# Side-chain swaps in a nanobody designed against a DUF2384 protein

The nanobody covered a surface of helices and loops on a DUF2384 domain-containing protein from Alphaproteobacteria. This surface mixed hydrophobic and acidic side chains, and took in the target's C-terminal tail and part of its N-terminal segment. All structures and binding effects described here came from computation rather than measurement.

Target sequence: MTETGLMVAEYALPEDDMVARAAALLGGPDVLDRDVRTRLGAHELLRAGLPVAALERVLSLTARDGPARLDEDEVLTRALGLSRRTYQRWKLRDGPVSADAGNRIWMLASLIAQAEDALGSRAAALEWFARPALALDGRTPLSLLETPAGQELVRQALIRIDQGVYT

Starting nanobody: QVQLVETGGGSVQAGDSLTLSCAASERISSFVLVGWYRQVPGKEREPVAALHIAKDRINYADSVEGRFTISRDNAKNTMYLRMSSLKPEDTAVYYCAALLFREGRPLQMYWGQGTQVTVSS

The two are predicted to dock like this:
Amino acid sequence: MTETGLMVAEYALPEDDMVARAAALLGGPDVLDRDVRTRLGAHELLRAGLPVAALERVLSLTARDGPARLDEDEVLTRALGLSRRTYQRWKLRDGPVSADAGNRIWMLASLIAQAEDALGSRAAALEWFARPALALDGRTPLSLLETPAGQELVRQALIRIDQGVYT
Amino acid sequence: QVQLVETGGGSVQAGDSLTLSCAASERISSFVLVGWYRQVPGKEREPVAALHIAKDRINYADSVEGRFTISRDNAKNTMYLRMSSLKPEDTAVYYCAALLFREGRPLQMYWGQGTQVTVSS
């Protein structure tokens, strides 16, 4: 496995466009106080803790006008595992969200970025999350985000769309 | 309702070329994905070639890469699969497929009825 050691840090972890897009959805350097472009950078961001402003940014994306809008309460509870009360409490204090919430916020931003890329627009991505999908047993992608197993189903569906093997 | 109609199938000899066409009732530019799948009786339908519309990116199954070419003509709402160096293993029913949003419907795949390609040794 020293032979896999050629995968050492000297090859530099490459910039990842999807990571950069997810970070931008959370507000970019102005909100995150760092320029996140690599998976390692995202790891360090999440270890340091996400500001509540990043949560506010992702929620604002989902509340846009039109048929592609996601319901804010549904996003909070299903994707983020948060009550409205917890969200309001964090808005009032000056500090990061919990580690678990930060991980879920990152997961949601990452999946939105992946869906934008696979489906061609923000509007198409949000509509896909909101509507039942036959490939997902008639469930909405948003509803599956409650669990890691459901999150993986959503991720795989987007990969299948991107690779042209969606059914 | 989305209609996809395949034409161009037939019987040919190993080494020959054949081009399949798929006429769509919707503008191809509005699709997320268009592609060709094939099915041998008793086996699952498998992807052959796919074109991601927004990215203009093509993916081929390993078994056909270098021999098959997917293309499109947006003005005619038609997708093509040019198959060269055909092998008996390429014998199958070939389906055109498109992935798109329709008003009031979720994102889903729409399929043609299929066209038979038979390659004799």
């Amino acid at each position: 496995m020293t032979e896999t050691g050629l995968m050492v840090a000297e090859y530099a972890l490459p910039e990842d466009d999807m990571v950069a897009r997810a970070a931008a959805l959370l507000g970019g350097p102005d909100v995150l106080d760092r320029d996140v472009r690599t998976r390692l950078g995202a790891h360090e961001l999440l270890r340091a803790g996400l500001p509540v402003a990043a949560l506010e940014r992702v929620l604002s994306l989902t509340a846009r006008d039109g048929p592609a809008r996601l319901d804010e309460d549904e996003v909070l509870t299903r994707a983020l595992g948060l009550s409205r009360r917890t969200y309001q409490r964090w808005k009032l204090r000056d500090g990061p969200v919990s580690a678990d919430a930060g991980n879920r916020i990152w997961m949601l931003a990452s999946l939105i970025a992946q869906a934008e890329d696979a489906l061609g627009s923000r509007a198409a991505a949000l509509e896909w999350f909101a509507r039942p999908a036959l490939a997902l047993d008639g469930r909405t992608p948003l509803s599956l985000l409650e669990t890691p197993a459901g999150q993986e189903l959503v991720r795989q569906a987007l990969i299948r769309i991107d690779q042209g093997v969606y059914t | 309702q989305v209609q996809l109609v395949e034409t161009g199938g037939g019987s040919v000899q190993a080494g020959d070329s054949l081009t399949l066409s798929c006429a769509a009732s919707e503008r191809i530019s509005s699709f997320v994905l268009v592609g060709w799948y094939r099915q041998v009786p008793g086996k699952e339908r498998e992807p052959v070639a796919a074109l991601h519309i927004a990215k203009d990116r093509i993916n081929y199954a390993d078994s056909v890469e270098g021999r098959f070419t997917i293309s499109r003509d947006n003005a005619k709402n038609t997708m093509y699969l040019r198959m060269s160096s055909l092998k008996p293993e390429d014998t199958a029913v070939y389906y055109c497929a498109a992935l798109l949003f329709r008003e009031g419907r979720p994102l889903q795949m729409y399929w043609g009825q299929g066209t038979q390609v038979t390659v004799s040794s």

Residues are numbered sequentially along each chain, not by an antibody scheme. At the start, the binder's CDR2 residues K55 and R57 faced the target's acidic patch at D117 and D162. In CDR3, F101 and L107 lay against target W128, and L99 against target I161 and Y166. Each step was made on the current lead, the best design up to that point, and compared with it.

## 1. V32F and F101I

The V32F/F101I variant was predicted to be strongly detrimental. In the lead, V32 in CDR1 rested on target L119, and F101 covered target A124, E127 and W128. The variant could not be placed reliably, so its contacts were unknown and neither swap could be blamed alone.

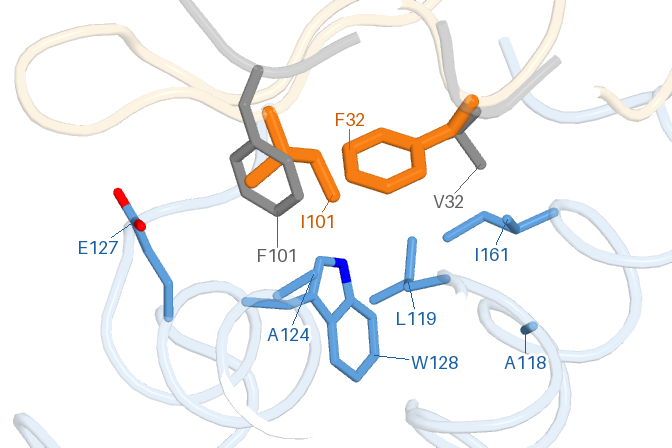
V32F and F101I near target L119, A124, E127 and W128, with old side chains in gray, new ones in orange and target residues in blue. Each close-up shows one of several predicted models, with close polar atoms joined by dashes; the text goes by what most predictions agree on, which may be fewer bonds.

## 2. K55R and N59G

K55R with N59G weakened predicted binding. Binder K55 had formed salt bridges with target D117 and D162, whereas arginine kept only the link to D117. Position 59, also in CDR2, made marginal contact before and after. The pose shifted, and binder Y37 and R57 lost hydrogen bonds to the backbone of target Y166 and D162, respectively. Keeping the charge was apparently not enough to preserve the arrangement.

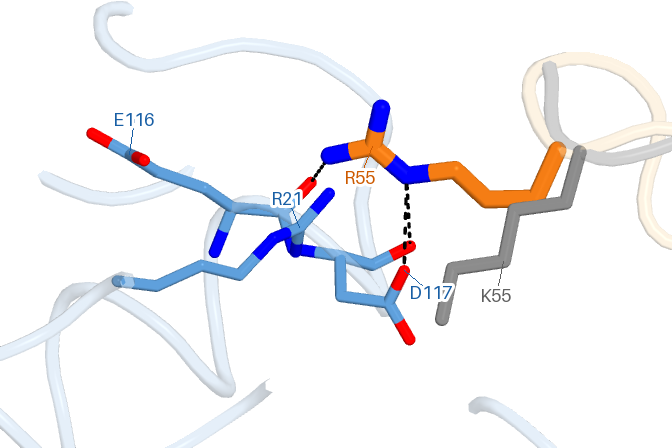
K55R near target R21, E116 and D117, with the old binder laid onto the new pose.

## 3. I58T

The computed change in binding for I58T was negligible. Neither side chain at this CDR2 position made lasting contact with the target, which probably explained the tolerance. Binder L107 replaced M109 against target Y166, and the starting design remained the lead.

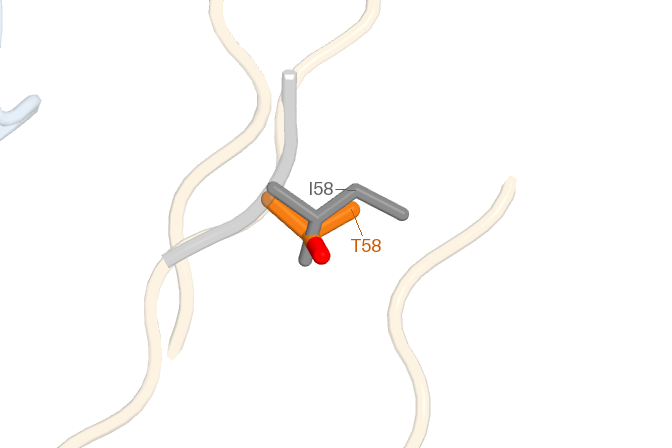
I58T, with no target residue close enough to be drawn.

## 4. D56G, R102G and R105S

The variant combining D56G, R102G and R105S was modelled as beneficial. In CDR3, R105 had only grazed target R131, while S105 made a backbone hydrogen bond with it. Positions 56 and 102 stayed out of steady contact. Elsewhere, binder L107 gained packing against target L119 and I161, and binder A54 against target G120, although Y37, A50 and L99 on the binder each gave up contact.

Removing positive charge near a target arginine may have let the loop settle, but no swap was tested alone. All three were carried forward.

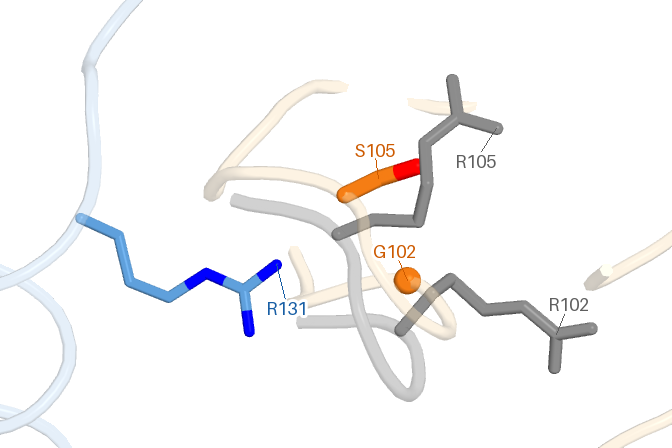
R105S and R102G, shown with target R131.

## 5. M109R

M109R greatly weakened predicted binding. The CDR3 methionine had merely brushed target Y166, whereas arginine packed against it and hydrogen-bonded to its backbone. These added contacts did not explain the result. One possibility was the cost of stripping water from a charged group beside a hydrophobic patch.

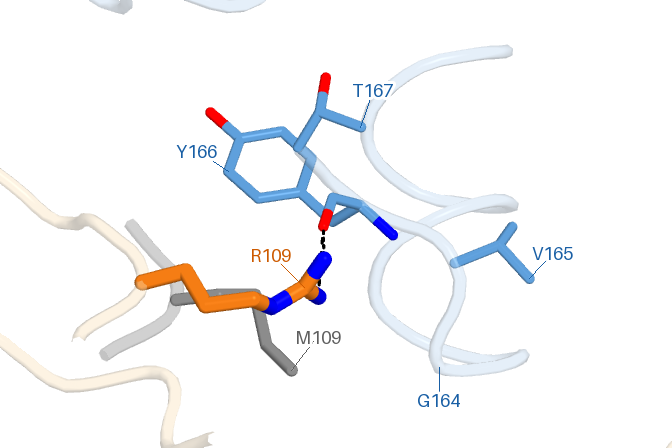
M109R beside target G164, V165, Y166 and T167.

## 6. V32T, F101Q and G104P

For V32T, F101Q and G104P together, the computed change in binding was a large decrease. No dependable pose emerged. Polar groups replaced the hydrophobic ones that had met target L119 and W128, and proline constrained CDR3 where glycine had lightly touched target R131. Any of these could have contributed.

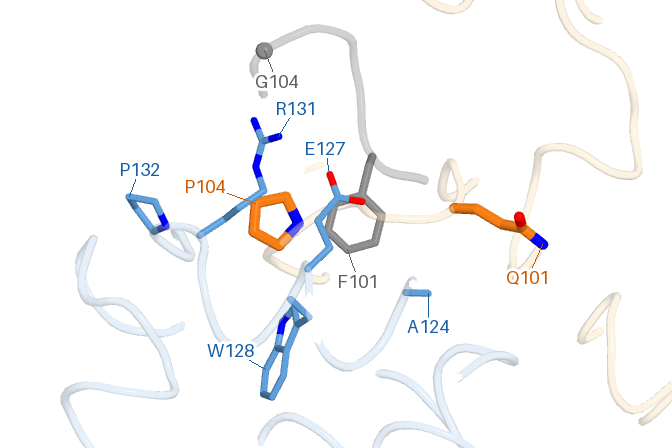
G104P and F101Q near target E127, W128, R131 and P132, with the variant laid onto the earlier design's pose.

## 7. N59S, F101S and G102Y

The N59S/F101S/G102Y variant was predicted to be highly detrimental. Binder S101 only skimmed target E127, where phenylalanine had spanned A124, E127 and W128, and the pose moved. On the binder, S59 remained peripheral and Y102 found no stable partner. Loss of the aromatic packing was the likeliest cause, though it was not isolated.

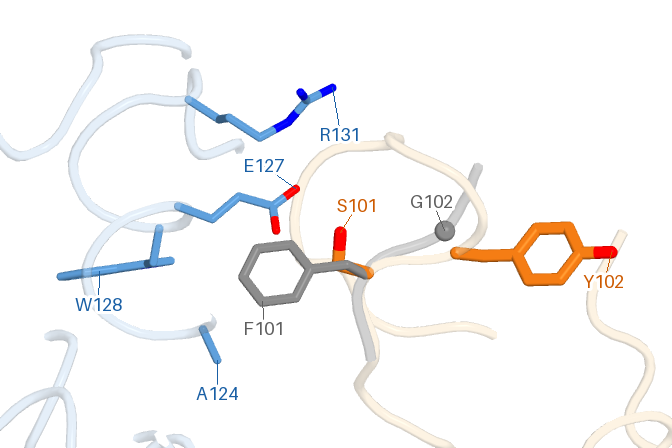
F101S and G102Y, shown with target A124, E127, W128 and R131.

## 8. K55G and G102P

K55G with G102P reduced modelled binding. Glycine at binder position 55 gave up the salt bridges to target D117 and D162, plausibly the main cost. Binder P102 made no steady contact, and new packing between binder P106 and target P132 apparently did not compensate.

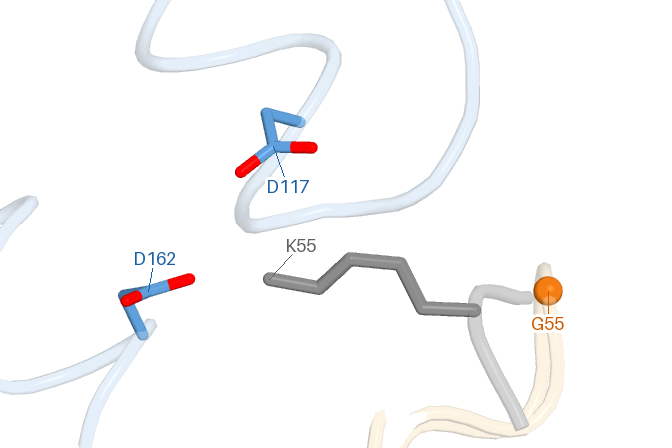
K55G, shown with target D117 and D162.

## 9. L33G, F101Y and L107Y

The predicted effect of L33G, F101Y and L107Y was a steep drop in binding. In the lead, L33 in CDR1 lay on target G164, and binder L107 sat among target L119, W128, I161 and Y166. The variant's placement was too uncertain to assign contacts. The tyrosines may have added ill-fitting bulk or hydroxyl groups around target W128, or glycine may have left a gap.

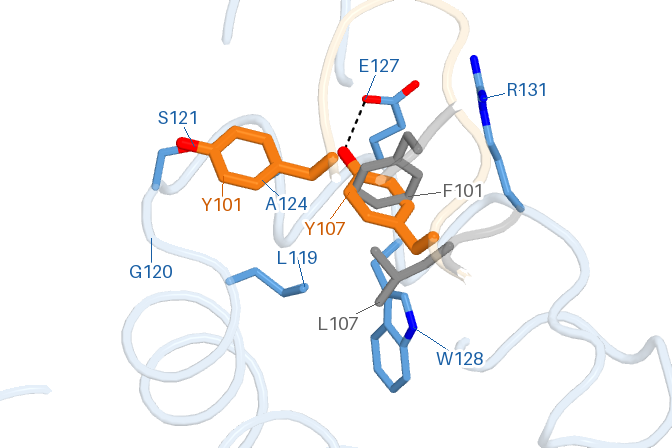
L107Y and F101Y near target L119, A124, E127, W128 and R131.

## 10. K55T, F101L and S105R

The K55T/F101L/S105R variant was computed to be strongly detrimental. Each swap eroded an interaction. Binder T55 lost the salt bridges and only grazed target D117. Binder L101 still reached target A124 but not E127 or W128, and binder R105 lost the backbone hydrogen bond with target R131. Their shares of the decline could not be separated.

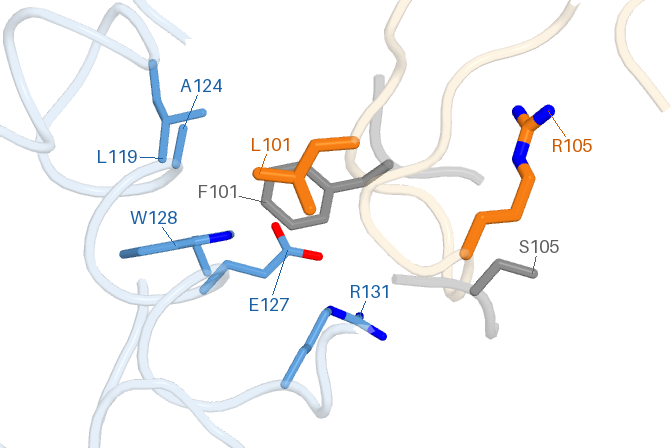
F101L and S105R near target L119, A124, E127, W128 and R131.

## 11. A54F

A54F weakened predicted binding. Both side chains at this CDR2 position lay against target G120, so the larger ring gained no new partner, although binder L99 regained target I161. The contacts gave no clear reason for the decline.

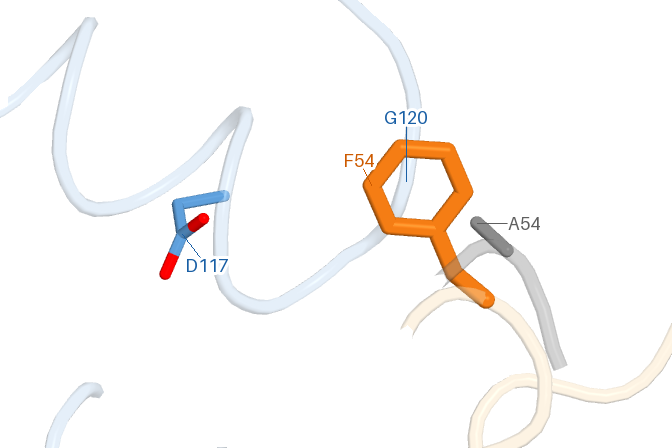
A54F beside target D117 and G120.

## 12. A54F, L99R and L107F

For A54F, L99R and L107F, the modelled change in binding was a large decrease. The variant had no trustworthy pose. A54F had cost less on its own, which suggested that the CDR3 swaps added to the damage. They introduced charge where L99 had met target Y166 and a rigid ring where L107 had fitted among hydrophobic side chains.

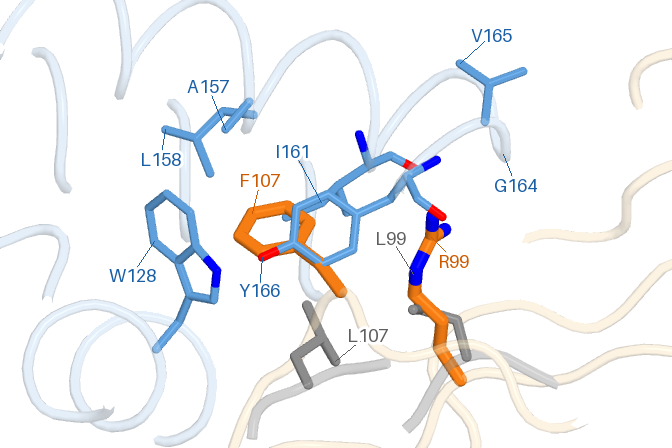
L107F and L99R near target W128, I161 and Y166, with the variant laid onto the earlier design's pose.

## 13. L33F

The L33F variant was predicted to be beneficial. Leucine had packed only against target G164, while phenylalanine also reached I161 and Y166, suggesting a better fit at the base of the target's tail. Binder N59 gained a hydrogen bond to the backbone of target Q163, and binder A50 and L99 regained target G164 and I161, respectively. This variant became the current lead.

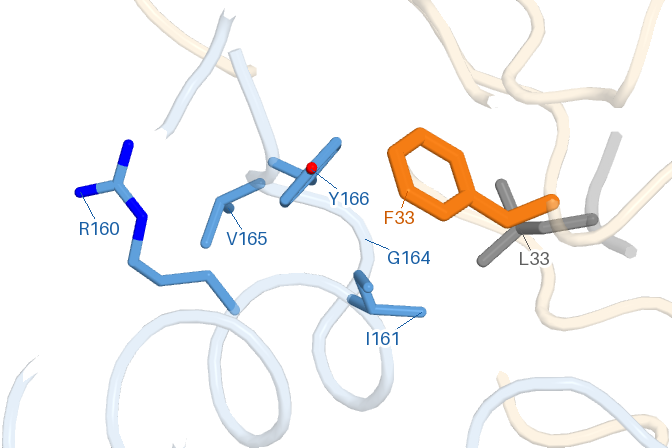
L33F beside target R160, I161, G164, V165 and Y166.

## 14. F33N and G56D

F33N with G56D improved predicted binding. Binder N33 exchanged the ring's packing for a hydrogen bond to the backbone of target I161. The pose shifted, and binder N59 lost its bond to target Q163. G56D restored the starting residue, still without lasting contact.

An amide suits an accessible backbone group, so N33 was the more plausible contributor, although the pair was not separated. Phenylalanine and asparagine both engaged target I161, which leucine had not. Both swaps were carried forward.

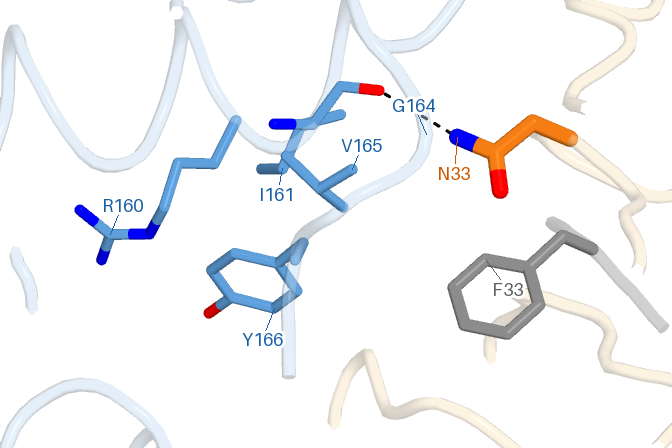
F33N beside target R160, I161, G164, V165 and Y166.

## 15. K55T

The computed change in binding for K55T was a large decrease. Short, neutral threonine lost the salt bridges to target D117 and D162. Binder R57 picked up a salt bridge with D117 but lost its hydrogen bond to the backbone of D162. This single swap isolated the value of the lysine, which probably lay in linking the two acids.

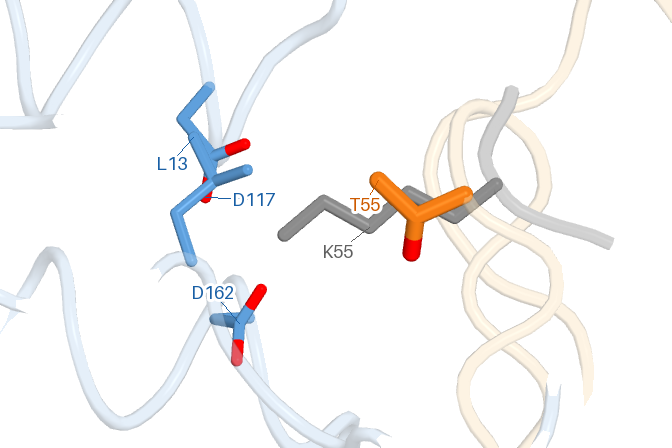
K55T, shown with target L13, D117 and D162.

## The resulting design

The best design came from step 14 and was predicted to bind far better than the start. It differed from the starting nanobody by L33N, R102G and R105S, and its interface was modelled with confidence.

Final nanobody: QVQLVETGGGSVQAGDSLTLSCAASERISSFVNVGWYRQVPGKEREPVAALHIAKDRINYADSVEGRFTISRDNAKNTMYLRMSSLKPEDTAVYYCAALLFGEGSPLQMYWGQGTQVTVSS

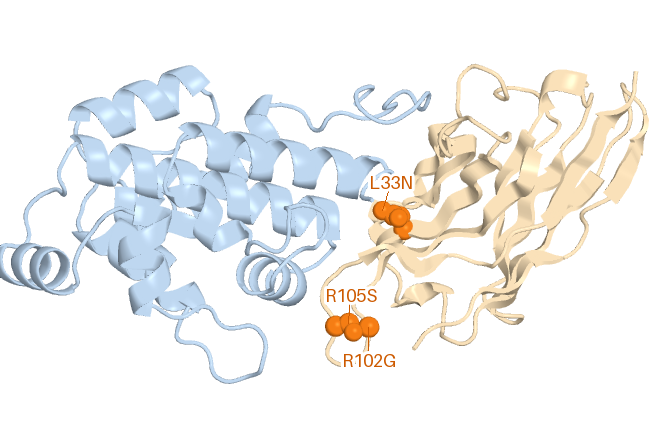
The whole final complex, with the target in pale blue, the binder in pale orange and side chains that differ from the start as orange spheres.

## What the predictions favored

At the target's acidic patch, the predictions favored lysine at binder position 55, bridging D117 and D162 with binder R57 alongside. Variants with arginine, glycine or threonine there all fared worse.

The target's hydrophobic surface around L119, W128, I161 and Y166 was best served by binder V32, L99, F101 and L107. Every variant that replaced F101 fared far worse, although these four positions were only changed in combination with others.

At binder position 33, the predictions favored a side chain that engaged target I161, by aromatic packing or, in the best design, by an amide hydrogen bond. In CDR3, near target R131, they favored small, neutral G102 and S105, which arrived together. Swaps to avoid included arginine at binder position 109 and phenylalanine at 54, each of which lowered predicted binding on its own despite touching the target.